Biochemist: The target is restriction endonuclease subunit S from Bacillota: MSEVTTCFDNLRVPVTASDRVPGKIPYYGANGIQDYVSGYTHSGEFVLIAEDGANDLNDYPIQYVNGAIWVNNHAHVIAGYKEKLENKFLSYSLKTVKMSTFIVGSGRSKLNLKALLEIPISMPNHDEQCCIGKFIETIDKTITLHQ

The starting nanobody is: QVQLVESGGGPVEAGGSLRLSCAASGRTFNILKMAWFRQAPGKEREFLSVLSLGDGRTSIADSVKGRFTMSRDPAKITVYLQMNGLKPEDTAVYYCAALGLGGGSNPNFYGLKLDWGQGTQVTVSS

Structure prediction before any mutation:
């Protein structure tokens, strides 16, 4: 993964709930949206994946986002290189990973950035990646989703 | 690595029924979901139904709910689309698709792979 992704973790800003300024921008933690705030840390297309504090290692928290977002220090922020690694395909491919294999520590489970970037993802050509992303999005849009 | 073969298409009168089959072969233990799509002339490919192989759960597109049902053979990686109350607007090529784990020949790789069948023609006459 490291040769085809960019990491944006350096732009993350944690803000306690009492210090947040309300707004329309989603505020992300490890397990997804925690609040809505004014302002953003990142703008663009990204994949968010829990660093620590994941609620369920068997349904690991991974979100595809496109737009302005605020991200705290409990989710990694990555994106594939344009025309090399499509981000919706990346998000779904990461959902096939047994993250317990890459997590260290016995108390609070943590997926560190080095371990994340070393995950071996199969990369078909870019057109096929887009086709897989569309297929999964079509299923999500036209059926009732469950676990 | 996964081959999909659809069958059961053909001509049918309006109001009639057909049962399509899709048999999967090759590295089938990696398949997570199988789905039916169709493509009418001049139209984009339309999602119809999906079945999760792990638990057998299905979902059907609203456009065909009540008329089409999807099922599987419990002994094989074969899925079916039962089509009832067929209308001329159901005329299309029907495709089977399989979404699976896509590590290629290397079991240490993660990811997804999508395979399509060649399609089977369904023609509904008025």
């Amino acid at each position: 993964m490291s040769e085809v992704t960019t990491c944006f973790d350096n732009l993350r800003v944690p803000v306690t709930a009492s210090d947040r300024v309300p707004g329309k921008i989603p505020y992300y933690g490890a397990n997804g949206i925690q609040d809505y705030v004014s302002g953003y840390t990142h703008s663009g297309e990204f994949v968010l994946i829990a660093e620590d504090g994941a609620n369920d290692l068997n349904d690991y928290p991974i979100q595809y986002v496109n737009g302005a977002i605020w991200v705290n220090n409990h989710a990694h922020v990555i994106a594939g290189y344009k025309e090399k690694l499509e981000n919706k395909f990346l998000s779904y491919s990461l959902k096939t990973v047994k993250m317990s294999t890459f997590i260290v520590g016995s108390g609070r489970s943590k997926l560190n950035l080095k371990a994340l970037l070393e995950i071996p993802i199969s990369m078909p050509n870019h057109d096929e990646q887009c086709c897989i992303g569309k297929f999964i999005e079509t299923i999500d849009k036209t059926i009732t989703l469950h676990q | 690595q996964v081959q999909l073969v659809e069958s059961g298409g053909g001509p049918v009168e309006a109001g009639g029924s057909l049962r399509l089959s899709c048999a999967a072969s090759g590295r089938t233990f990696n398949i997570l979901k199988m789905a039916w799509f169709r493509q009418a002339p001049g139209k984009e490919r339309e999602f119809l139904s999906v079945l999760s192989l792990g638990d057998g759960r299905t979902s059907i597109a609203d456009s065909v709910k009540g008329r089409f049902t999807m099922s599987r053979d419990p002994a094989k990686i074969t899925v079916y689309l039962q089509m009832n109350g067929l209308k001329p607007e159901d005329t299309a090529v029907y495709y089977c698709a399989a979404l699976g784990l896509g590590g290629g020949s290397n079991p240490n790789f993660y990811g997804l792979k999508l395979d399509w069948g060649q399609g089977t023609q369904v023609t509904v006459s008025s």

Structural biologist: All structures and binding effects here are computed, not measured.

Biochemist: Numbering sequentially along each chain, what do the binder edits R57K, S59N, L101G and Y110F do?

Structural biologist: In CDR2, Arg57 hydrogen-bonds to target Gln147 and Ser59 touches target Ile143. In CDR3, Leu101 meets target Thr96, while Tyr110 nestles against target Val97, Phe102, Ile119 and Pro120, pairing its backbone with those of Pro120 and Ser122. The candidate ranks worse than the start. It has no reliable pose, so the cause is unclear.

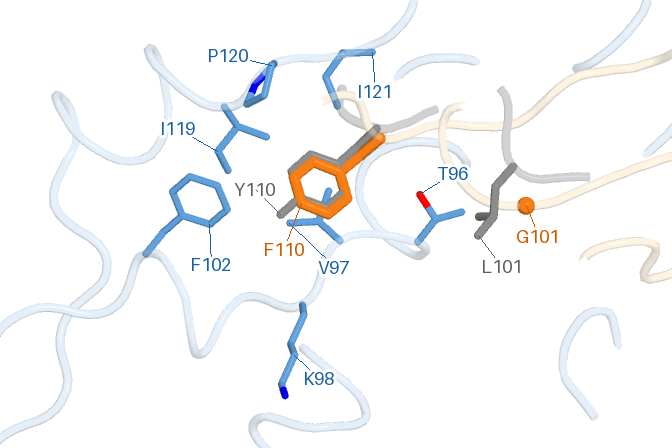
Y110F and L101G near target Thr96, Phe102 and Pro120, with old side chains gray, new ones orange and target residues blue. Only one of the repeated predictions is pictured each time, with dashes for its possible hydrogen bonds; the description keeps to bonds found in a majority of the models.

Biochemist: What about R57K, L99F, G103L and F109Y?

Structural biologist: Besides Arg57's hydrogen bond, Leu99 contacts target Phe135 and Ile136, Gly103 grazes target Ser122, and Phe109 covers target Pro120 and Ser122. This ranks far worse. Larger side chains might crowd the interface, but no dependable pose confirms that.

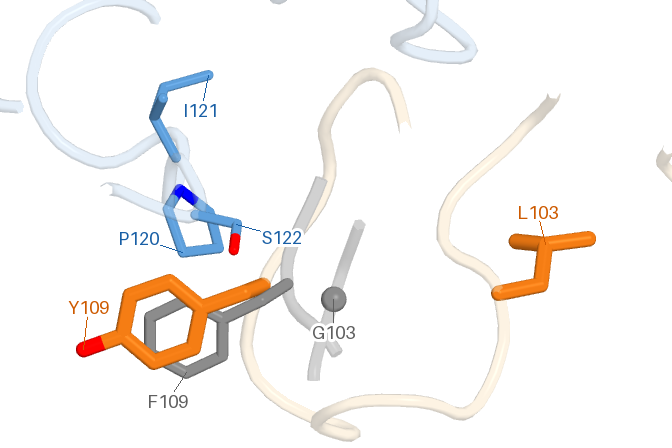
F109Y and G103L beside target Pro120 and Ser122.

Biochemist: And L101N with Y110W?

Structural biologist: These replace the leucine on target Thr96 and the tyrosine beside target Phe102. The pair is predicted to be deleterious, and its placement is too uncertain to explain why.

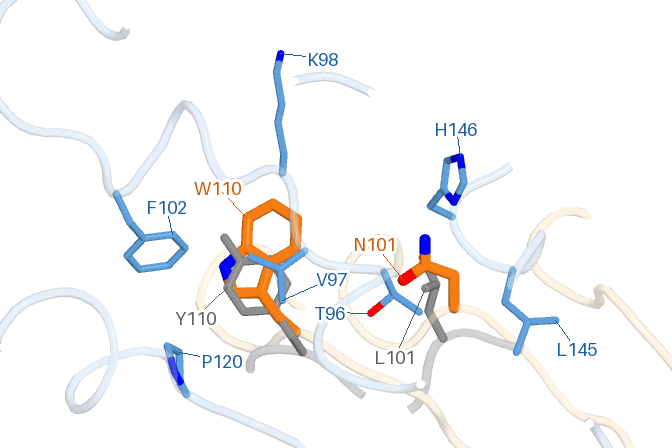
Y110W and L101N near target Thr96, Val97 and Phe102.

Biochemist: How do A97P, F109L, L112Y and L114Y fare?

Structural biologist: Binder Ala97 and Leu114 share target Phe135, Phe109 lies on target Pro120, and Leu112 sits among target Tyr92, Ser93, Thr96 and Ile132. The candidate ranks far worse and has no trustworthy pose. Proline could distort the strand entering CDR3, though nothing isolates it.

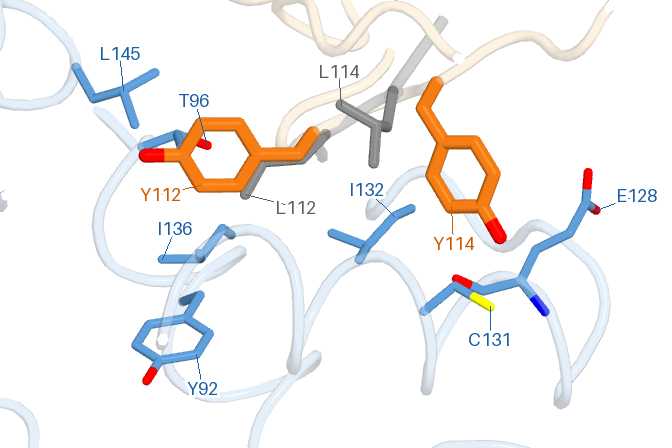
L112Y and L114Y near target Tyr92, Cys131 and Ile132.

Biochemist: What happens with R57G, L99F and Y110F?

Structural biologist: The original residues reach target Gln147, Phe135 and Phe102, respectively. The set is predicted to be strongly deleterious, with its contacts unresolved. Both candidates containing L99F do very poorly, which casts suspicion on extra bulk there without proving it harmful.

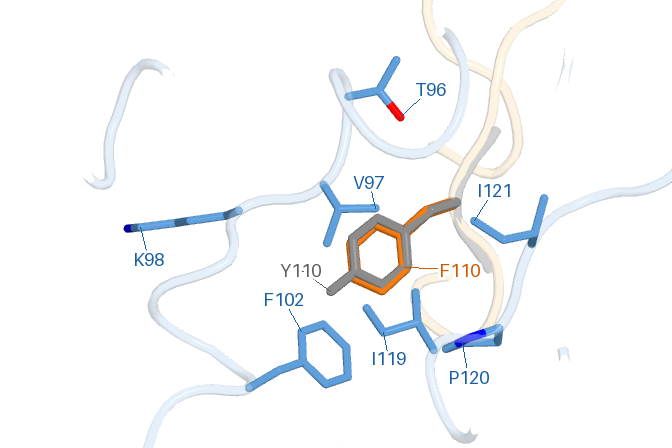
Y110F among target Val97, Phe102 and Ile119.

Biochemist: And L101Q, G103L and N108H?

Structural biologist: Leu101 rests on target Thr96, while Gly103 and Asn108 only brush target Ser122 and Pro120. This ranks worse, and no convincing pose emerges to suggest a reason.

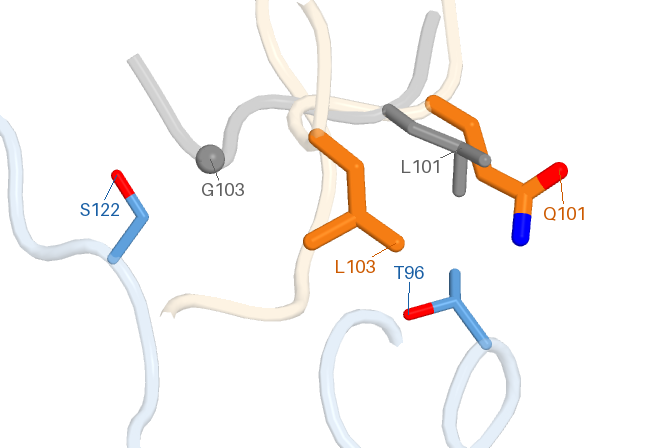
L101Q and G103L near target Thr96 and Ser122.

Biochemist: What about Y110W with L114F?

Structural biologist: Tyr110 lies against the target loops, and Leu114 against Ile132 and Phe135 on a target helix. Enlarging both is predicted to be deleterious. Space may be limited, although the new geometry is uncertain.

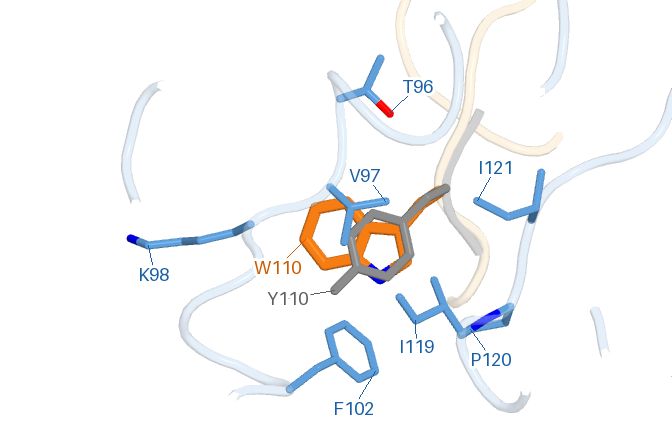
Y110W beside target Val97, Phe102 and Pro120.

Biochemist: And Y110R, G111A, L112F and L114F?

Structural biologist: This stretch spans the target from Pro120 to Phe135, with the backbone of binder Gly111 hydrogen-bonded to target Thr96. The candidate ranks far worse, so the start remains the current lead. Putting a charge among the target's nonpolar loop residues may be costly, but there is no reliable pose to check.

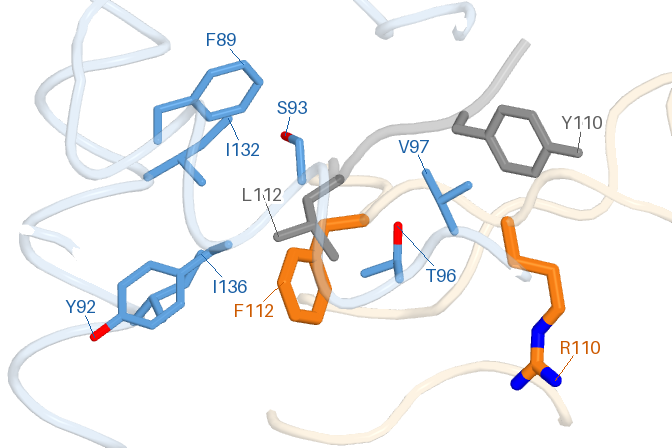
L112F and Y110R near target Tyr92, Val97 and Ile132.

Biochemist: What do S52K and L112F do?

Structural biologist: Ser52 has no consistent contact, and Leu112 sits between target helices at Tyr92, Ser93, Thr96 and Ile132. The pair ranks better and becomes the current lead. Phe112 keeps those partners and adds target Ile136, while Lys52 reaches target Ile139. The pose shifts, bringing binder Lys33 onto target Phe135 and taking binder Val50 off target Ile143. The ring plausibly fills the hydrophobic space between the helices more fully, though either edit could be responsible.

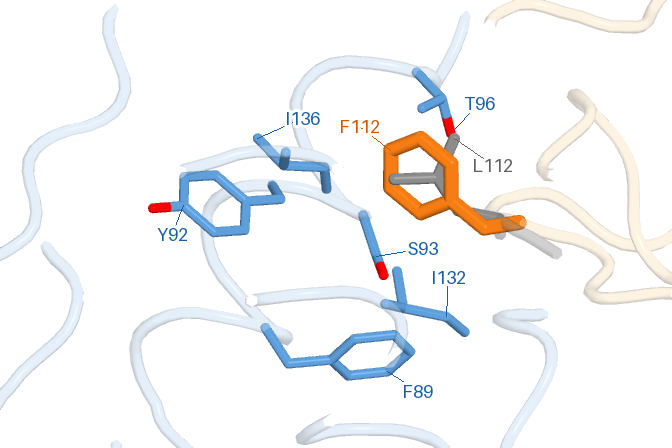
L112F among target Tyr92, Thr96, Ile132 and Ile136.

Biochemist: From there, what about K33M, L53W, N106D and N108Y?

Structural biologist: Lys33, in CDR1, lies against target Phe135 and Ile139 and hydrogen-bonds to the former's backbone. Leu53 and Asn106 lack steady contacts, and Asn108 skims target Pro120. The set is predicted to be beneficial, and all four edits carry forward. Met33 loses the hydrogen bond but adds target Ile136, and binder Phe37 gains target Cys131. The other edited positions gain no contacts. Methionine probably suits this nonpolar helix face better than lysine, but its effect is not isolated.

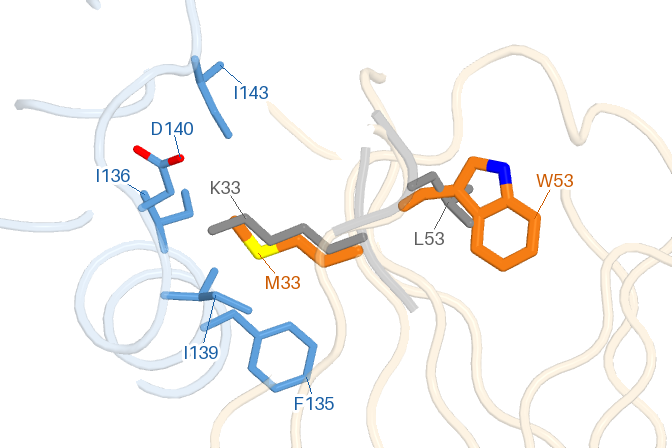
K33M and L53W with target Phe135, Ile136 and Ile139.

Biochemist: How about R57Q, F109S and G111S?

Structural biologist: Arg57 now only grazes target Ile139 and Asp140, Phe109 covers target Pro120 through Ser122, and Gly111 bonds to target Thr96. This ranks far worse than the current lead and yields no dependable pose. Serine may offer too little nonpolar surface at 109, or fit poorly at 111.

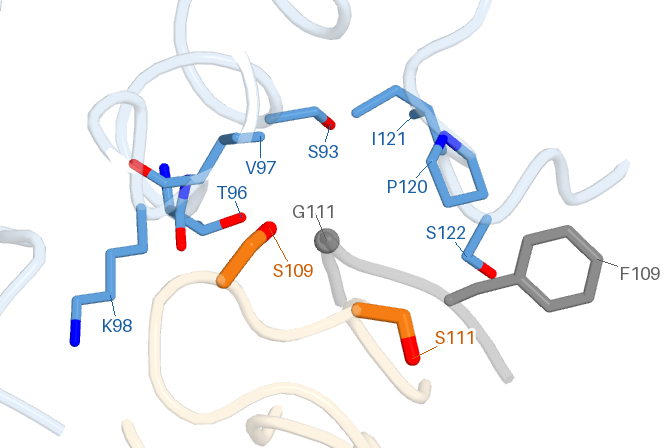
F109S and G111S, laid onto the earlier design's pose, near target Thr96 and Pro120.

Biochemist: And S59H, G104Y, F109V and F112M?

Structural biologist: Ser59 brushes target Thr138 and Ile139, Gly104 has no stable partner, Phe109 covers the target loop, and Phe112 sits between the helices. The prediction is strongly deleterious. His59 reaches target Thr142 and His146, Tyr104 meets target Pro124, and Val109 keeps the loop contacts. However, Met112 loses target Ser93 and Ile143, and the pose shifts. The added peripheral contacts perhaps cannot offset a looser center.

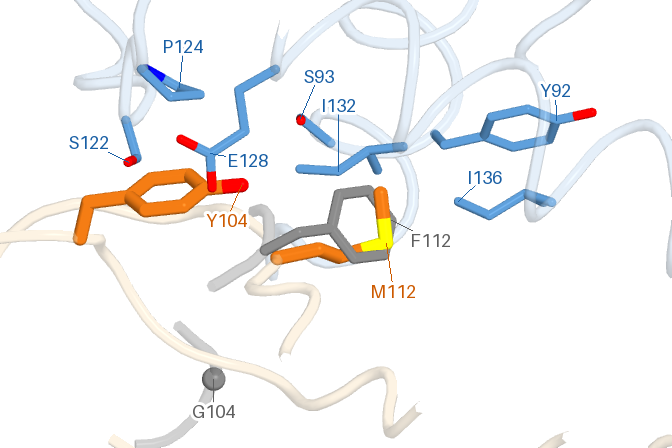
F112M and G104Y near target Tyr92, Pro124 and Ile132.

Biochemist: What do A35F and L51I do?

Structural biologist: Ala35 touches target Phe135, and Leu51 just reaches target Ile139. The pair ranks far worse. Phe35 still meets target Phe135, but Ile51 has no steady contact, and binder Met33, Phe37 and Val50 lose target Ile136, Cys131 and Thr138, respectively. A ring in place of a methyl group may prop the surfaces apart.

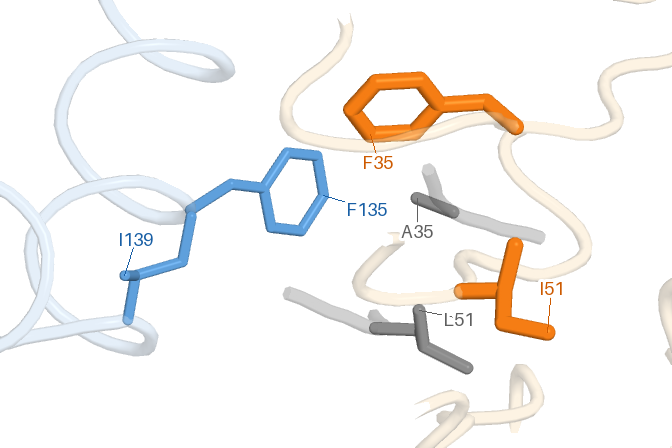
A35F and L51I with target Phe135 and Ile139.

Biochemist: And L51I, R57Y, S59G and A97F?

Structural biologist: The three CDR2 residues lightly touch target Ile139, while binder Ala97 contacts target Phe135. This candidate ranks worse. In a shifted pose, Tyr57 meets target Gln147, Ile51 and Gly59 lack steady partners, and binder Phe97 stays on target Phe135. Binder Met33, Phe37 and Val50 lose the same contacts as in the previous candidate. Crowding around target Phe135 could explain both results, but they also share L51I.

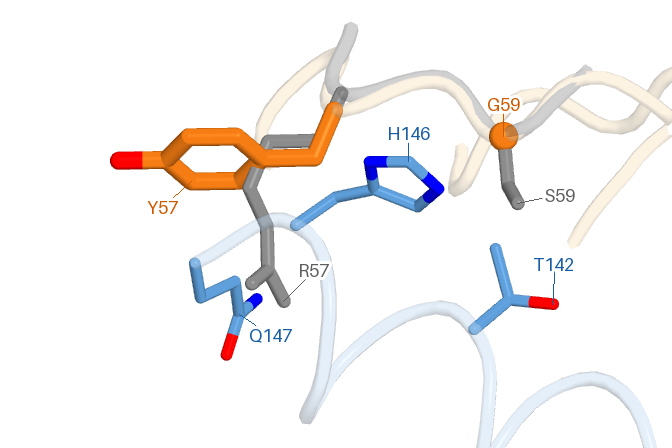
R57Y and S59G near target Thr142, His146 and Gln147, with the old binder laid onto the new pose.

Biochemist: What about V50P, L101Y and Y108N?

Structural biologist: Val50 contacts target Thr138 and Ile139, Leu101 meets target Thr96, and Tyr108 skims target Pro120. The combination is predicted to be neutral and is not kept. Pro50 retains only target Ile139, the other two keep their partners, and binder Phe47 and Ser59 gain target Phe135 and Thr142. These positions may tolerate such edits, or the effects may cancel.

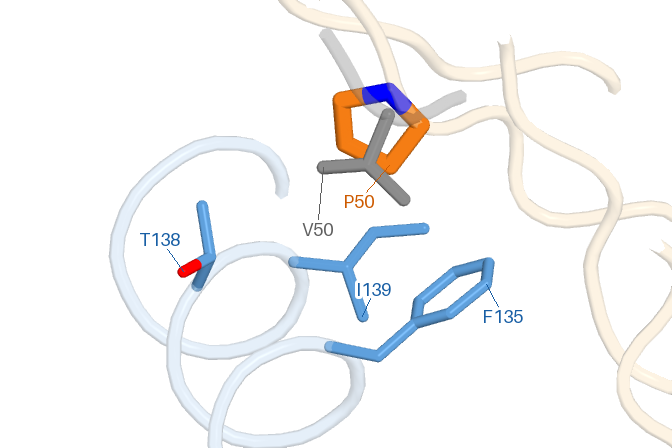
V50P beside target Phe135, Thr138 and Ile139.

Biochemist: And L32I, V50K and G103D?

Structural biologist: Leu32 grazes target Ile143, Val50 rests on target Thr138 and Ile139, and Gly103 has no lasting contact. The result ranks far worse. Ile32 brushes target Gln147 and Asp103 finds no partner. Lys50 hydrogen-bonds to target Thr138 but leaves Ile139, while binder Leu99 loses target Phe135. A charge beside this hydrophobic patch may cost more than the hydrogen bond returns.

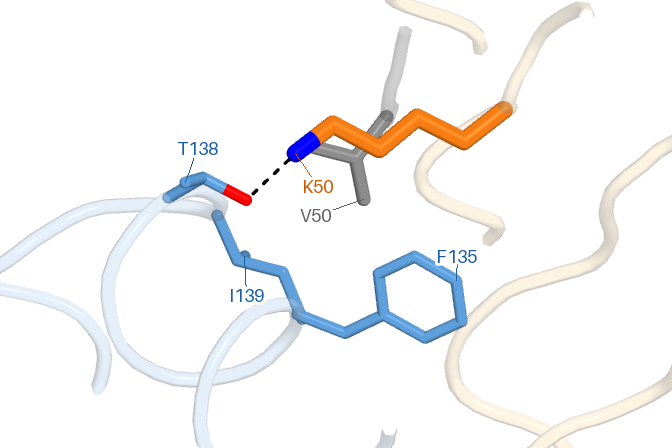
V50K beside target Phe135, Thr138 and Ile139.

Biochemist: How do M33W, G102P and F109L fare?

Structural biologist: Met33 lies on target Phe135, Ile136 and Ile139, binder Gly102 has no steady partner now, and Phe109 covers target Pro120 through Ser122. This ranks better and becomes the current lead. Trp33 keeps target Phe135 and Ile139, Pro102 meets target Ser122, and Leu109 retains target Pro120 and Ser122. Binder Lys113 gains a salt bridge to target Glu128, although some contacts go, including binder Lys52 on target Ile139. Tryptophan may cover the helix well and proline may stiffen CDR3, but their contributions cannot be separated.

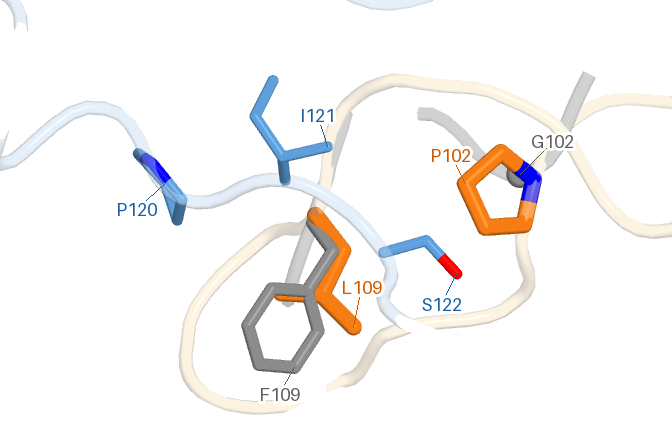
F109L and G102P beside target Pro120, Ile121 and Ser122.

Biochemist: Which design is best overall?

Structural biologist: That one, which ranks far better than the start and has a moderately confident predicted interface. It carries K33W, S52K, L53W, G102P, N106D, N108Y, F109L and L112F: QVQLVESGGGPVEAGGSLRLSCAASGRTFNILWMAWFRQAPGKEREFLSVLKWGDGRTSIADSVKGRFTMSRDPAKITVYLQMNGLKPEDTAVYYCAALGLPGGSDPYLYGFKLDWGQGTQVTVSS

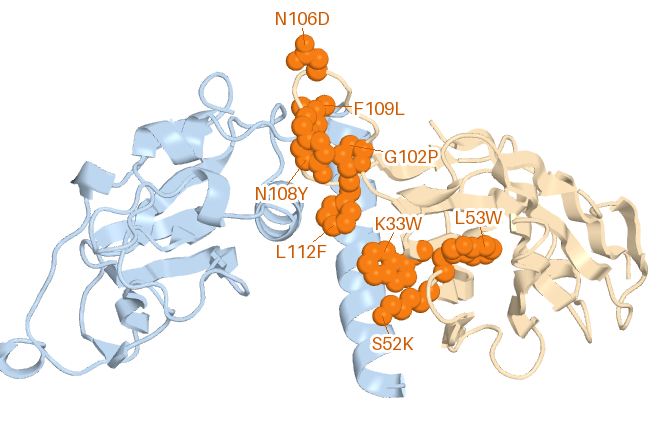
The whole final complex, with the target pale blue, the binder pale orange and side chains that differ from the start as orange spheres.

Biochemist: So what does this target want from a binder?

Structural biologist: The predictions favor hydrophobic coverage of the target helix bearing Ile132, Phe135, Ile136 and Ile139. The binder supplies a large nonpolar side chain at 33, supported by Phe37, Val50, Leu99 and Leu114, with small alanines at 35 and 97. Its aromatic Phe112 bridges to the target helix bearing Tyr92 and Thr96.

Along the target loops, they favor keeping binder Tyr110 with its backbone pairing, flanked by a sizeable nonpolar residue at 109 and glycine at 111. Polar links complete the modelled interface, from binder Lys113 to target Glu128 and from binder Ser59 to target His146.

They disfavor candidates with bulky rings at binder 35, 97, 99 or 114, a charge at 50, or any tested replacement for Tyr110. Because every candidate combines edits, each of these preferences remains an inference.